Editing an antibody Fv against an acylphosphatase

The target is an acylphosphatase from Actinomycetota, possibly a single domain of the protein: MSAVVRVHVLVSGHVQGVGYRWFVRGLADAAGLAGSARNLPDGRVEVELEGPADDVRAVVAALEGPRAPGAVTGVTREERPVQGGRGFTTG

The starting Fv, with VH and VL each numbered sequentially along the chain: VH: EVQLVESGGGLVQPGGSLRLSCAASGFTSKKLSMHWVRQAPGKGLEWVAYIYAPIDFTSYADSVKGRFTISADTSKNTAYLQMNSLRAEDTAVYYCARSDSSSSSTDGLAYWGQGTLVTVSS VL: DIQMTQSPSSLSASVGDRVTITCRASQSIYSYLAWYQQKPGKAPKLLIYSASNLQSGVPSRFSGSRSGTDFTLTISSLQPEDFATYYCQQSGSYPFTFGQGTKVEIK

Computed backbone of the complex, before any changes:
Amino acid sequence: MSAVVRVHVLVSGHVQGVGYRWFVRGLADAAGLAGSARNLPDGRVEVELEGPADDVRAVVAALEGPRAPGAVTGVTREERPVQGGRGFTTG
Amino acid sequence: EVQLVESGGGLVQPGGSLRLSCAASGFTSKKLSMHWVRQAPGKGLEWVAYIYAPIDFTSYADSVKGRFTISADTSKNTAYLQMNSLRAEDTAVYYCARSDSSSSSTDGLAYWGQGTLVTVSS
Amino acid sequence: DIQMTQSPSSLSASVGDRVTITCRASQSIYSYLAWYQQKPGKAPKLLIYSASNLQSGVPSRFSGSRSGTDFTLTISSLQPEDFATYYCQQSGSYPFTFGQGTKVEIK
Repeated sequence: MSAVVRVHVLVSGHVQGVGYRWFVRGLADAAGLAGSARNLPDGRVEVELEGPADDVRAVVAALEGPRAPGAVTGVTREERPVQGGRGFTTG
Repeated sequence: EVQLVESGGGLVQPGGSLRLSCAASGFTSKKLSMHWVRQAPGKGLEWVAYIYAPIDFTSYADSVKGRFTISADTSKNTAYLQMNSLRAEDTAVYYCARSDSSSSSTDGLAYWGQGTLVTVSS
Repeated sequence: DIQMTQSPSSLSASVGDRVTITCRASQSIYSYLAWYQQKPGKAPKLLIYSASNLQSGVPSRFSGSRSGTDFTLTISSLQPEDFATYYCQQSGSYPFTFGQGTKVEIK
């Protein structure tokens, strides 16, 4: 079985007001991942994803893929401790 | 028993097309993901394409972008590589491979098929 | 794309020697690096995943390590069955990429 990981992702670009958080929720739901997506005051979107490492890696790659709404200019990530939560929220 | 079986290789003229199949069996996860890796005669390994079917995420090596399309049929537990506009440099053994979804080996390709040969020559 | 520079391209060694093969990534891939062994006419076999974790069924004489973007495969005491070509592969960023390979010959 794949190891469970949690990643914290910051998405830069024209990514607020374009349906980006809804896009991320759709990916997380399809991959069965827990986490969140929220708009930051500086214009970035903060994404947290938790689940099997292969699933998380695929969703993180898709965050700047061709189906992403708006215009992503940068994605940074770091690992975080697993929290064990369920579901995906937006804010 | 975990198995990956490639099929669809053969001889084709430059500019032609082939579709490769990779049938997976014995995996406990229903989330289909698959890599294609090729090896030209006497050469090293080259990663070609990947699909993560749950979100239809795909990625391709620069050498094949625009010519190859990876797809999946999750009901048949099978991935496909549609190869169009074939060139002599696409001649290679094509392997399908995937990670072990039932162990902690999440970033290594633990399972490989035996390969199918594609020869592109006039 | 991330380039993987693997060295040496080939080496000859005697049974019992300590053998070291290196890969350098052109940018950070964290620990997302695997090592494979391939013998003529066979599919590659996974040896090491996540830079340093030994795959099940692989002899303990194989080990992997990471220092920044430099990665090392070590065979602590080379055996006759270790004649093969070895490849590293990064999975930190798409597209994934392999090193060019290291052919290990037994003297």

All structures and outcomes here are computed predictions, and none has been tested by experiment.

Mutant 1. What does VH Thr106→Glu do to the starting design? This CDR-H3 threonine rests against target Ala3, near the N-terminus, and Ala53, in a helix. Result: The mutant is expected to be a much weaker binder, and the starting design remains the current lead. The model finds no reliable placement for the complex, so there are no new contacts to read. A long, charged side chain is probably a poor match for two alanines, especially with the acidic target Asp54 next door.

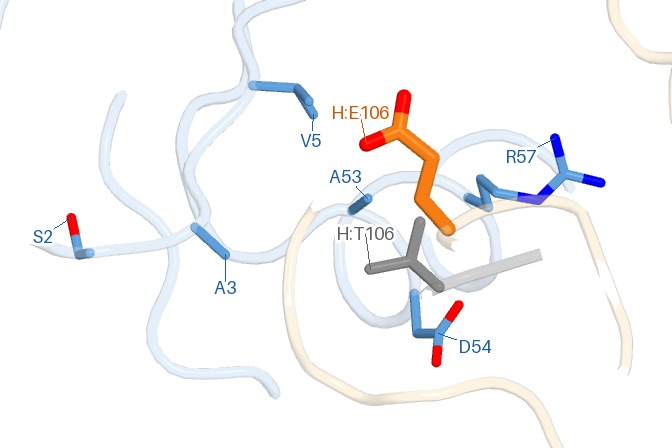
VH Thr106→Glu near target Ala3, Ala53, Asp54 and Arg57, with the old side chain in gray, the new one in orange and target residues in blue. Dashes in these pictures mark polar contacts in a single prediction; the description keeps to bonds found in a majority of the models.

Mutant 2. How does VH Ser101→Phe + VH Ser104→Gln fare? Both positions lie in CDR-H3, where Ser101 makes a backbone-to-backbone hydrogen bond with target Ser2 and Ser104 has no lasting contact. Result: The pair comes out behind in the prediction and is dropped. Phe101 keeps a backbone hydrogen bond to target Ser2 and leans on Asp54, while Gln104 only grazes Ala3. An aromatic ring may be a poor neighbor for a carboxylate that prefers water or a hydrogen-bond donor, but the effects of the two edits cannot be separated.

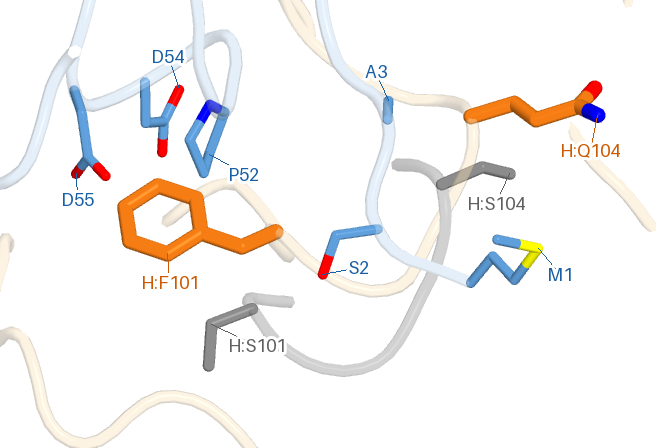
VH Ser101→Phe + VH Ser104→Gln beside target Met1, Ser2, Ala3 and Asp54.

Mutant 3. What follows from VH Leu32→Phe + VH Thr106→Ser? Leu32, in CDR-H1, makes no consistent contact with the target, and Thr106 is the CDR-H3 residue lying against target Ala3 and Ala53. Result: The calculation favors this mutant, which becomes the current lead, so both edits carry forward. Phe32 also stays clear of the target, and Ser106 only brushes target Asp54. These contacts do not explain the gain. The smaller serine might let CDR-H3 settle more easily, or the phenylalanine might support the loops from within, and neither edit can be credited alone.

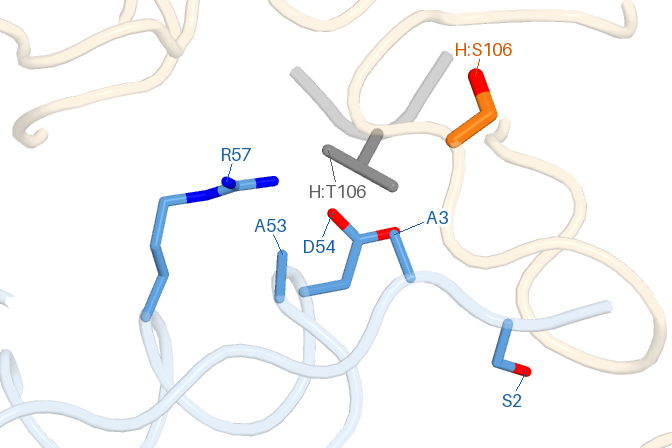
VH Thr106→Ser with target Ala3, Ala53, Asp54 and Arg57.

Mutant 4. Does VH Asp56→Glu make a difference? This CDR-H2 aspartate has only glancing contact with Arg67, in a target loop. Result: Predicted binding is essentially unchanged, and the current lead keeps its aspartate. Glutamate touches target Arg67 just as lightly. The extra methylene preserves the charge without producing a salt bridge, which suggests that side-chain length matters little at this edge of the interface.

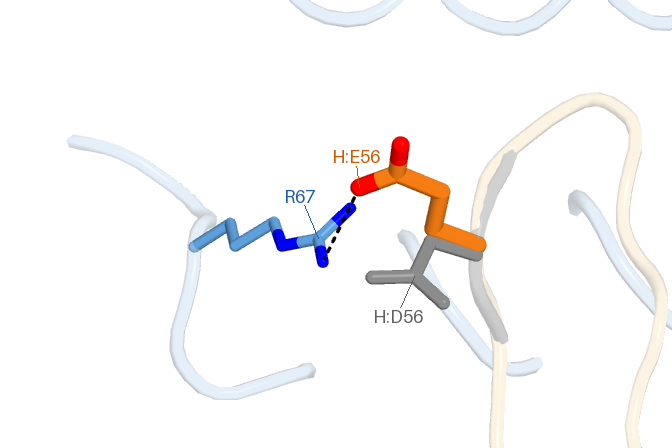
VH Asp56→Glu next to target Arg67.

Mutant 5. What happens with VH Tyr52→Trp + VL Tyr30→Arg? VH Tyr52, in CDR-H2, nestles against target Ala31, Asp55 and Ala58 and hydrogen-bonds to Asp55. VL Tyr30, in CDR-L1, lies over the target strand residues Arg77 and Glu79 and hydrogen-bonds to the backbone of Arg77. Result: By the model, this mutant is far less likely to bind, and it is set aside. No dependable docked structure emerges. Tryptophan lacks the tyrosine hydroxyl and may be too wide for the space between the helices, while the new arginine could be repelled by target Arg77. Either edit, or both, could be responsible.

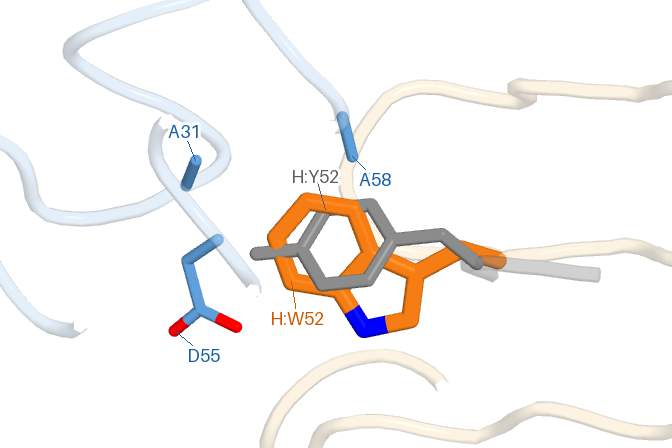
VH Tyr52→Trp among target Ala31, Asp55 and Ala58.

Mutant 6. What is the effect of VH Lys31→Leu? The CDR-H1 lysine lies along target Asp55, forms a salt bridge with it and donates a hydrogen bond to the backbone of target Ala31. Result: This single edit is predicted to weaken binding greatly, so the lysine stays. Leucine makes only faint contact with target Ala30, Ala31 and Asp55, and both polar interactions are gone. The site appears to need a long side chain with a positive tip that can serve a carboxylate and a backbone carbonyl together. Hydrophobic bulk does not seem to compensate, even with alanines nearby.

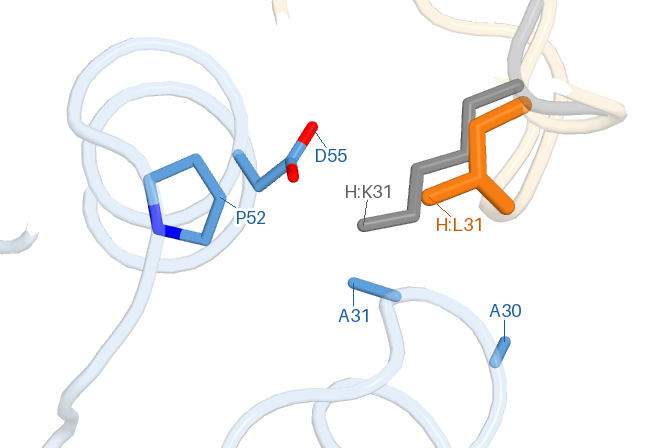
VH Lys31→Leu facing target Ala30, Ala31 and Asp55.

Mutant 7. Where does VL Tyr32→Thr + VL Tyr94→Ala leave the design? Tyr32, in CDR-L1, hydrogen-bonds to target Glu79, and Tyr94, in CDR-L3, sits against Arg57 and Ala61 on the target helix. Result: The mutant is expected to be a weaker binder, and neither edit is kept. Thr32 touches target Arg77 instead of Glu79, and Ala94 loses hold of the target. The Fv shifts, and the backbone hydrogen bonds from VL Ser91 to target Arg57 and from VL Gly92 to target Arg77 disappear. VH picks up contacts with target Ala30, Asp54 and Arg57, apparently too little to make up the loss. The short replacements probably cannot span the gaps that the rings filled.

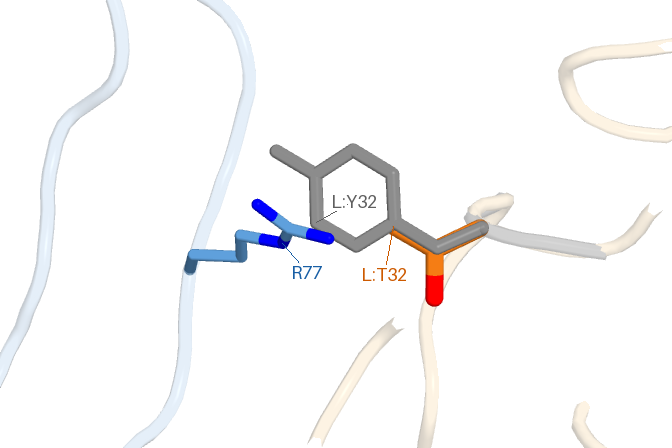
VL Tyr32→Thr beside target Arg77, with the old binder laid onto the new pose.

Mutant 8. How does the model respond to VH Phe57→Trp + VH Ser106→Ile? Phe57, in CDR-H2, rests on target Ala61, while Ser106, in CDR-H3, just skims target Asp54. Result: The pair is strongly disfavored by the calculation, and the current lead stands. Trp57 covers target Ala61 and Ala62, and Ile106 presses against Ala3 and Ala53, much as the original threonine did. More hydrophobic contact therefore need not mean better predicted binding. The larger side chains may crowd the interface, though the contacts show neither the cause nor which edit matters more.

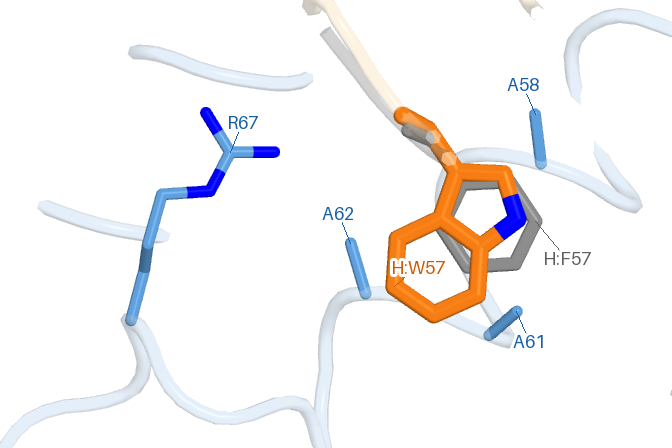
VH Phe57→Trp near target Ala58, Ala61, Ala62 and Arg67.

Mutant 9. What comes of VL Gly92→Tyr? This CDR-L3 glycine has no side chain and reaches target Arg77 through a backbone hydrogen bond. Result: The mutant comes out far ahead in the prediction and becomes the current lead, adding Tyr92 to the VH edits from mutant 3. The backbone hydrogen bond survives, and the new ring lies against target Arg77. Nearby, VL Tyr32 now also rests on target Glu79, while VL Tyr30 gives up its hydrogen bond to the Arg77 backbone. Aromatic rings pair well with the long chain and flat, charged end of arginine, so the gain probably comes from filling unused space while keeping the backbone anchor.

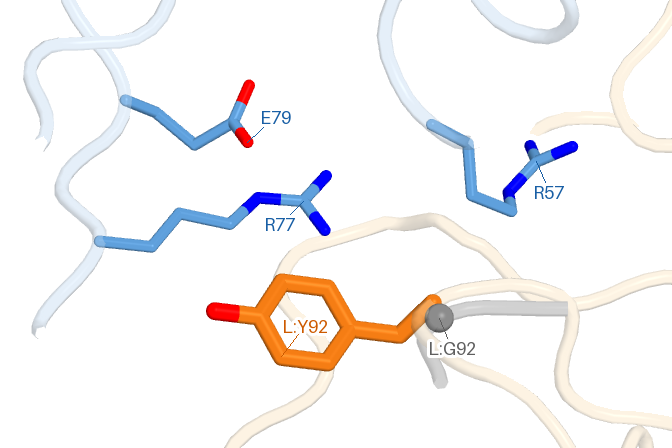
VL Gly92→Tyr with target Arg57, Arg77 and Glu79.

Mutant 10. What does VH Ser99→Arg + VL Tyr94→His bring? Ser99, in CDR-H3, hydrogen-bonds to target Asp54, and Tyr94, in CDR-L3, contacts target Arg57 and Ala61. Result: The combination is predicted to weaken binding sharply and is discarded. Instead of pairing with target Asp54, Arg99 ends up against the like-charged Arg57, and His94 hardly reaches Ala61. The pose moves, with some new VH contacts, but VL Tyr30 loses its contact with target Glu79 and VL Tyr32 its hydrogen bond to that residue. Charge repulsion and the smaller ring are both plausible causes.

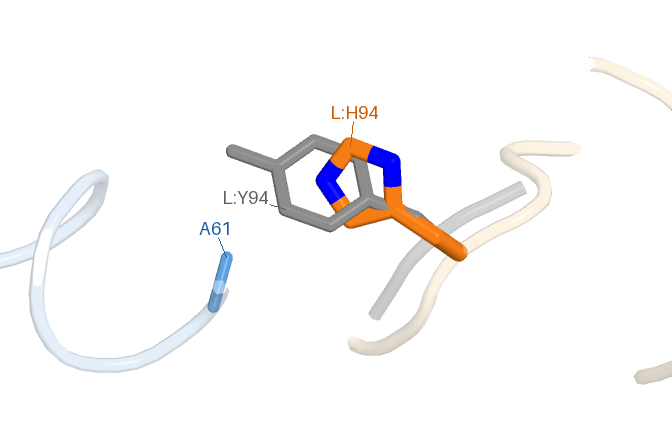
VL Tyr94→His beside target Ala61, with the old binder laid onto the new pose.

Mutant 11. What happens when CDR-H3 takes VH Ser104→Thr + VH Ser105→Pro? In the current lead, Ser104 touches target Ser2 and makes a backbone-to-backbone hydrogen bond with Ala3, which Ser105 only grazes. Result: The prediction puts the mutant about level with the current lead, and the serines are retained. Thr104 leaves the target, while Pro105 takes over the backbone bond to Ala3 and fits against target Ser2, Val4 and Pro52. VH Asp107 gains contact with target Ala53, and VL Tyr49 hydrogen-bonds to the backbone of target Met1. The loop seems to trade one grip on the N-terminus for another of similar value.

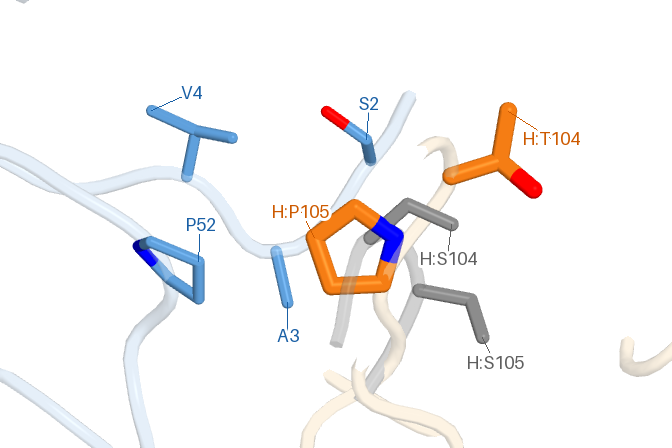
VH Ser104→Thr + VH Ser105→Pro near target Ser2, Ala3, Val4 and Pro52, with the old binder laid onto the new pose.

Mutant 12. How does VH Phe57→His + VH Ser106→Asp compare? Phe57 of CDR-H2 lies on target Ala61, and Ser106 of CDR-H3 lightly touches target Ala3 and Asp54. Result: The model rates this mutant less likely to bind, so it is not carried forward. His57 still meets target Ala61, and Asp106 hydrogen-bonds to the backbone of Ala53. Histidine is a more polar cover for an alanine, and aspartate brings negative charge near target Asp54. The second explanation would agree with the glutamate in mutant 1, although this pair does not isolate it.

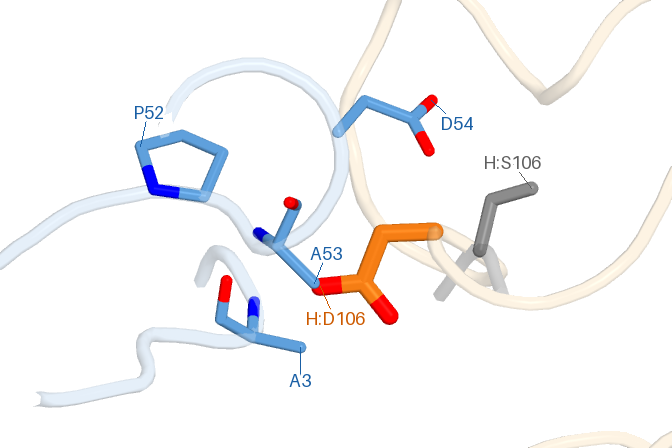
VH Ser106→Asp with target Ala3, Pro52, Ala53 and Asp54.

Mutant 13. What is the effect of VH Tyr52→Arg + VH Ser103→Leu? Tyr52, in CDR-H2, fits against target Ala31, Asp55 and Ala58 and hydrogen-bonds to Asp55, while Ser103, in CDR-H3, has slight contact with target Ala3. Result: The mutant falls far behind in the prediction, leaving the current lead in place. Arg52 forms a salt bridge with target Asp55 but loses the ring's close fit, and Leu103 is as peripheral as the serine was. VH Ile55 slips from target Leu27 and Val59 toward Ala30 and Ala31, and VH Phe57 gains contact with target Ala58. A salt bridge probably cannot replace the tyrosine's shape, especially as VH Lys31 already supplies one to target Asp55 in the current lead. A contribution from Leu103 cannot be excluded.

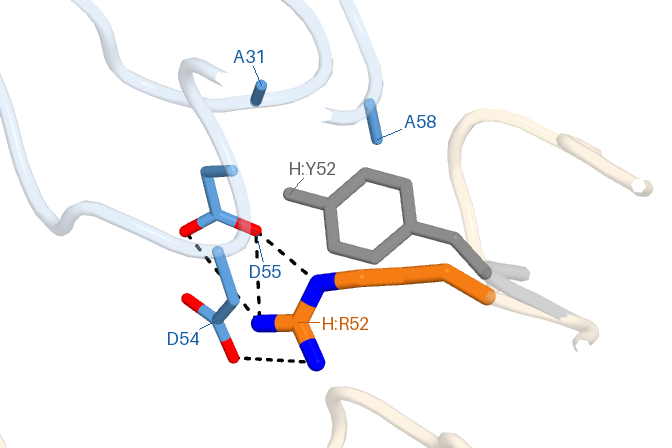
VH Tyr52→Arg among target Ala31, Asp54, Asp55 and Ala58.

Mutant 14. What does VL Tyr32→Glu do? In the current lead, this CDR-L1 tyrosine hydrogen-bonds to target Arg77 and Glu79 and rests against Glu79. Result: The calculation disfavors the edit, and the tyrosine is kept. Glu32 makes a salt bridge with target Arg57 but also sits close to the like-charged Glu79. New hydrogen bonds from VL Tyr92 to target Arg77 and from the VH Asp56 backbone to target Arg67 do not offset the change. This patch of mixed charges seems better served by a neutral ring whose hydroxyl can both donate and accept hydrogen bonds.

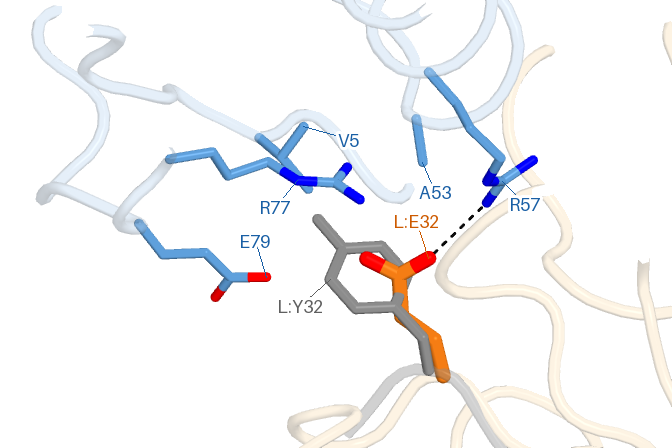
VL Tyr32→Glu near target Arg57, Arg77 and Glu79.

Mutant 15. How does VH Ser104→Tyr fare? This CDR-H3 serine sits against target Ser2, with its backbone hydrogen-bonded to that of target Ala3. Result: The mutant is expected to bind about as well as the current lead, which is retained. Tyr104 makes no persistent contact with the target. As in mutant 11, position 104 can let go of the N-terminus at little predicted cost, suggesting that this contact is dispensable or easily replaced.

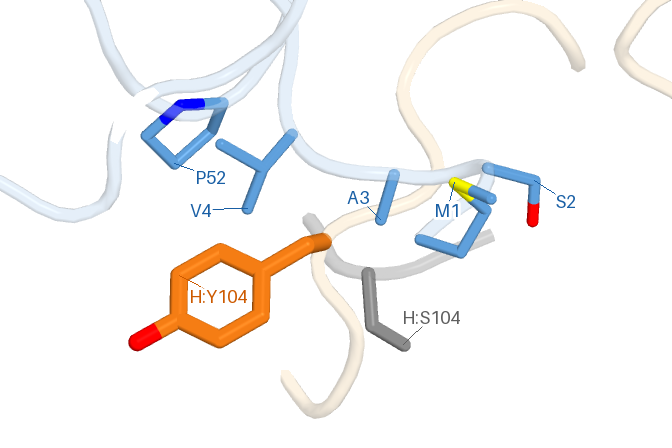
VH Ser104→Tyr beside target Met1, Ser2, Ala3 and Val4.

The best design overall is mutant 9, which carries VH Leu32→Phe + VH Thr106→Ser + VL Gly92→Tyr. Its interface is modelled with confidence, and it is expected to be a much stronger binder than the starting Fv.

Its sequence is: VH: EVQLVESGGGLVQPGGSLRLSCAASGFTSKKFSMHWVRQAPGKGLEWVAYIYAPIDFTSYADSVKGRFTISADTSKNTAYLQMNSLRAEDTAVYYCARSDSSSSSSDGLAYWGQGTLVTVSS VL: DIQMTQSPSSLSASVGDRVTITCRASQSIYSYLAWYQQKPGKAPKLLIYSASNLQSGVPSRFSGSRSGTDFTLTISSLQPEDFATYYCQQSYSYPFTFGQGTKVEIK

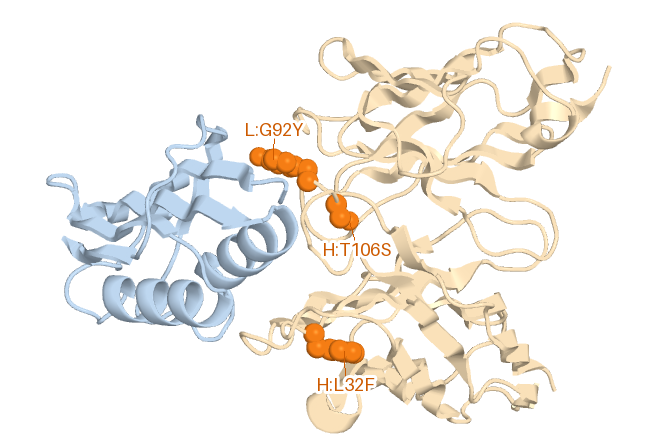
The whole final complex, with the target in pale blue, the binder in pale orange and the side chains that differ from the start as orange spheres.

What does this target want from a binder? On its helices, the predictions favor a long, positive side chain at VH Lys31 to engage target Asp55 and the Ala31 backbone. They also favor keeping VH Tyr52, whose ring fits among target Ala31, Asp55 and Ala58, although it was only replaced alongside other edits. In the modelled complex, VH Ile55 and Phe57 cover the nonpolar surface of target Leu27, Ala58, Val59 and Ala61, and the small, polar VH Ser99 bonds to target Asp54. Target Arg57 is held by a salt bridge from VH Asp107, the backbone of VL Ser91 and the rings of VL Tyr94 and Phe96.

On the target strand, the predictions favor tyrosines around Arg77 and Glu79. The clearest evidence is for VL Tyr92 and Tyr32, with VL Tyr30 also in contact. Serine at VH 106 and phenylalanine at VH 32 are favored as a pair, while the edits tried at VH 56 and the edits to VH 104 and 105 in mutants 11 and 15 make little predicted difference.

The calculations argue against removing the charge at VH 31 or placing an acid at VH 106 or VL 32. With less certainty, since the evidence comes from paired edits, they also disfavor arginine near the target's arginines, smaller replacements for the interface tyrosines and extra bulk at VH 52, 57 or 106. A new salt bridge alone is no assurance of better predicted binding, particularly when it displaces a well-fitted ring.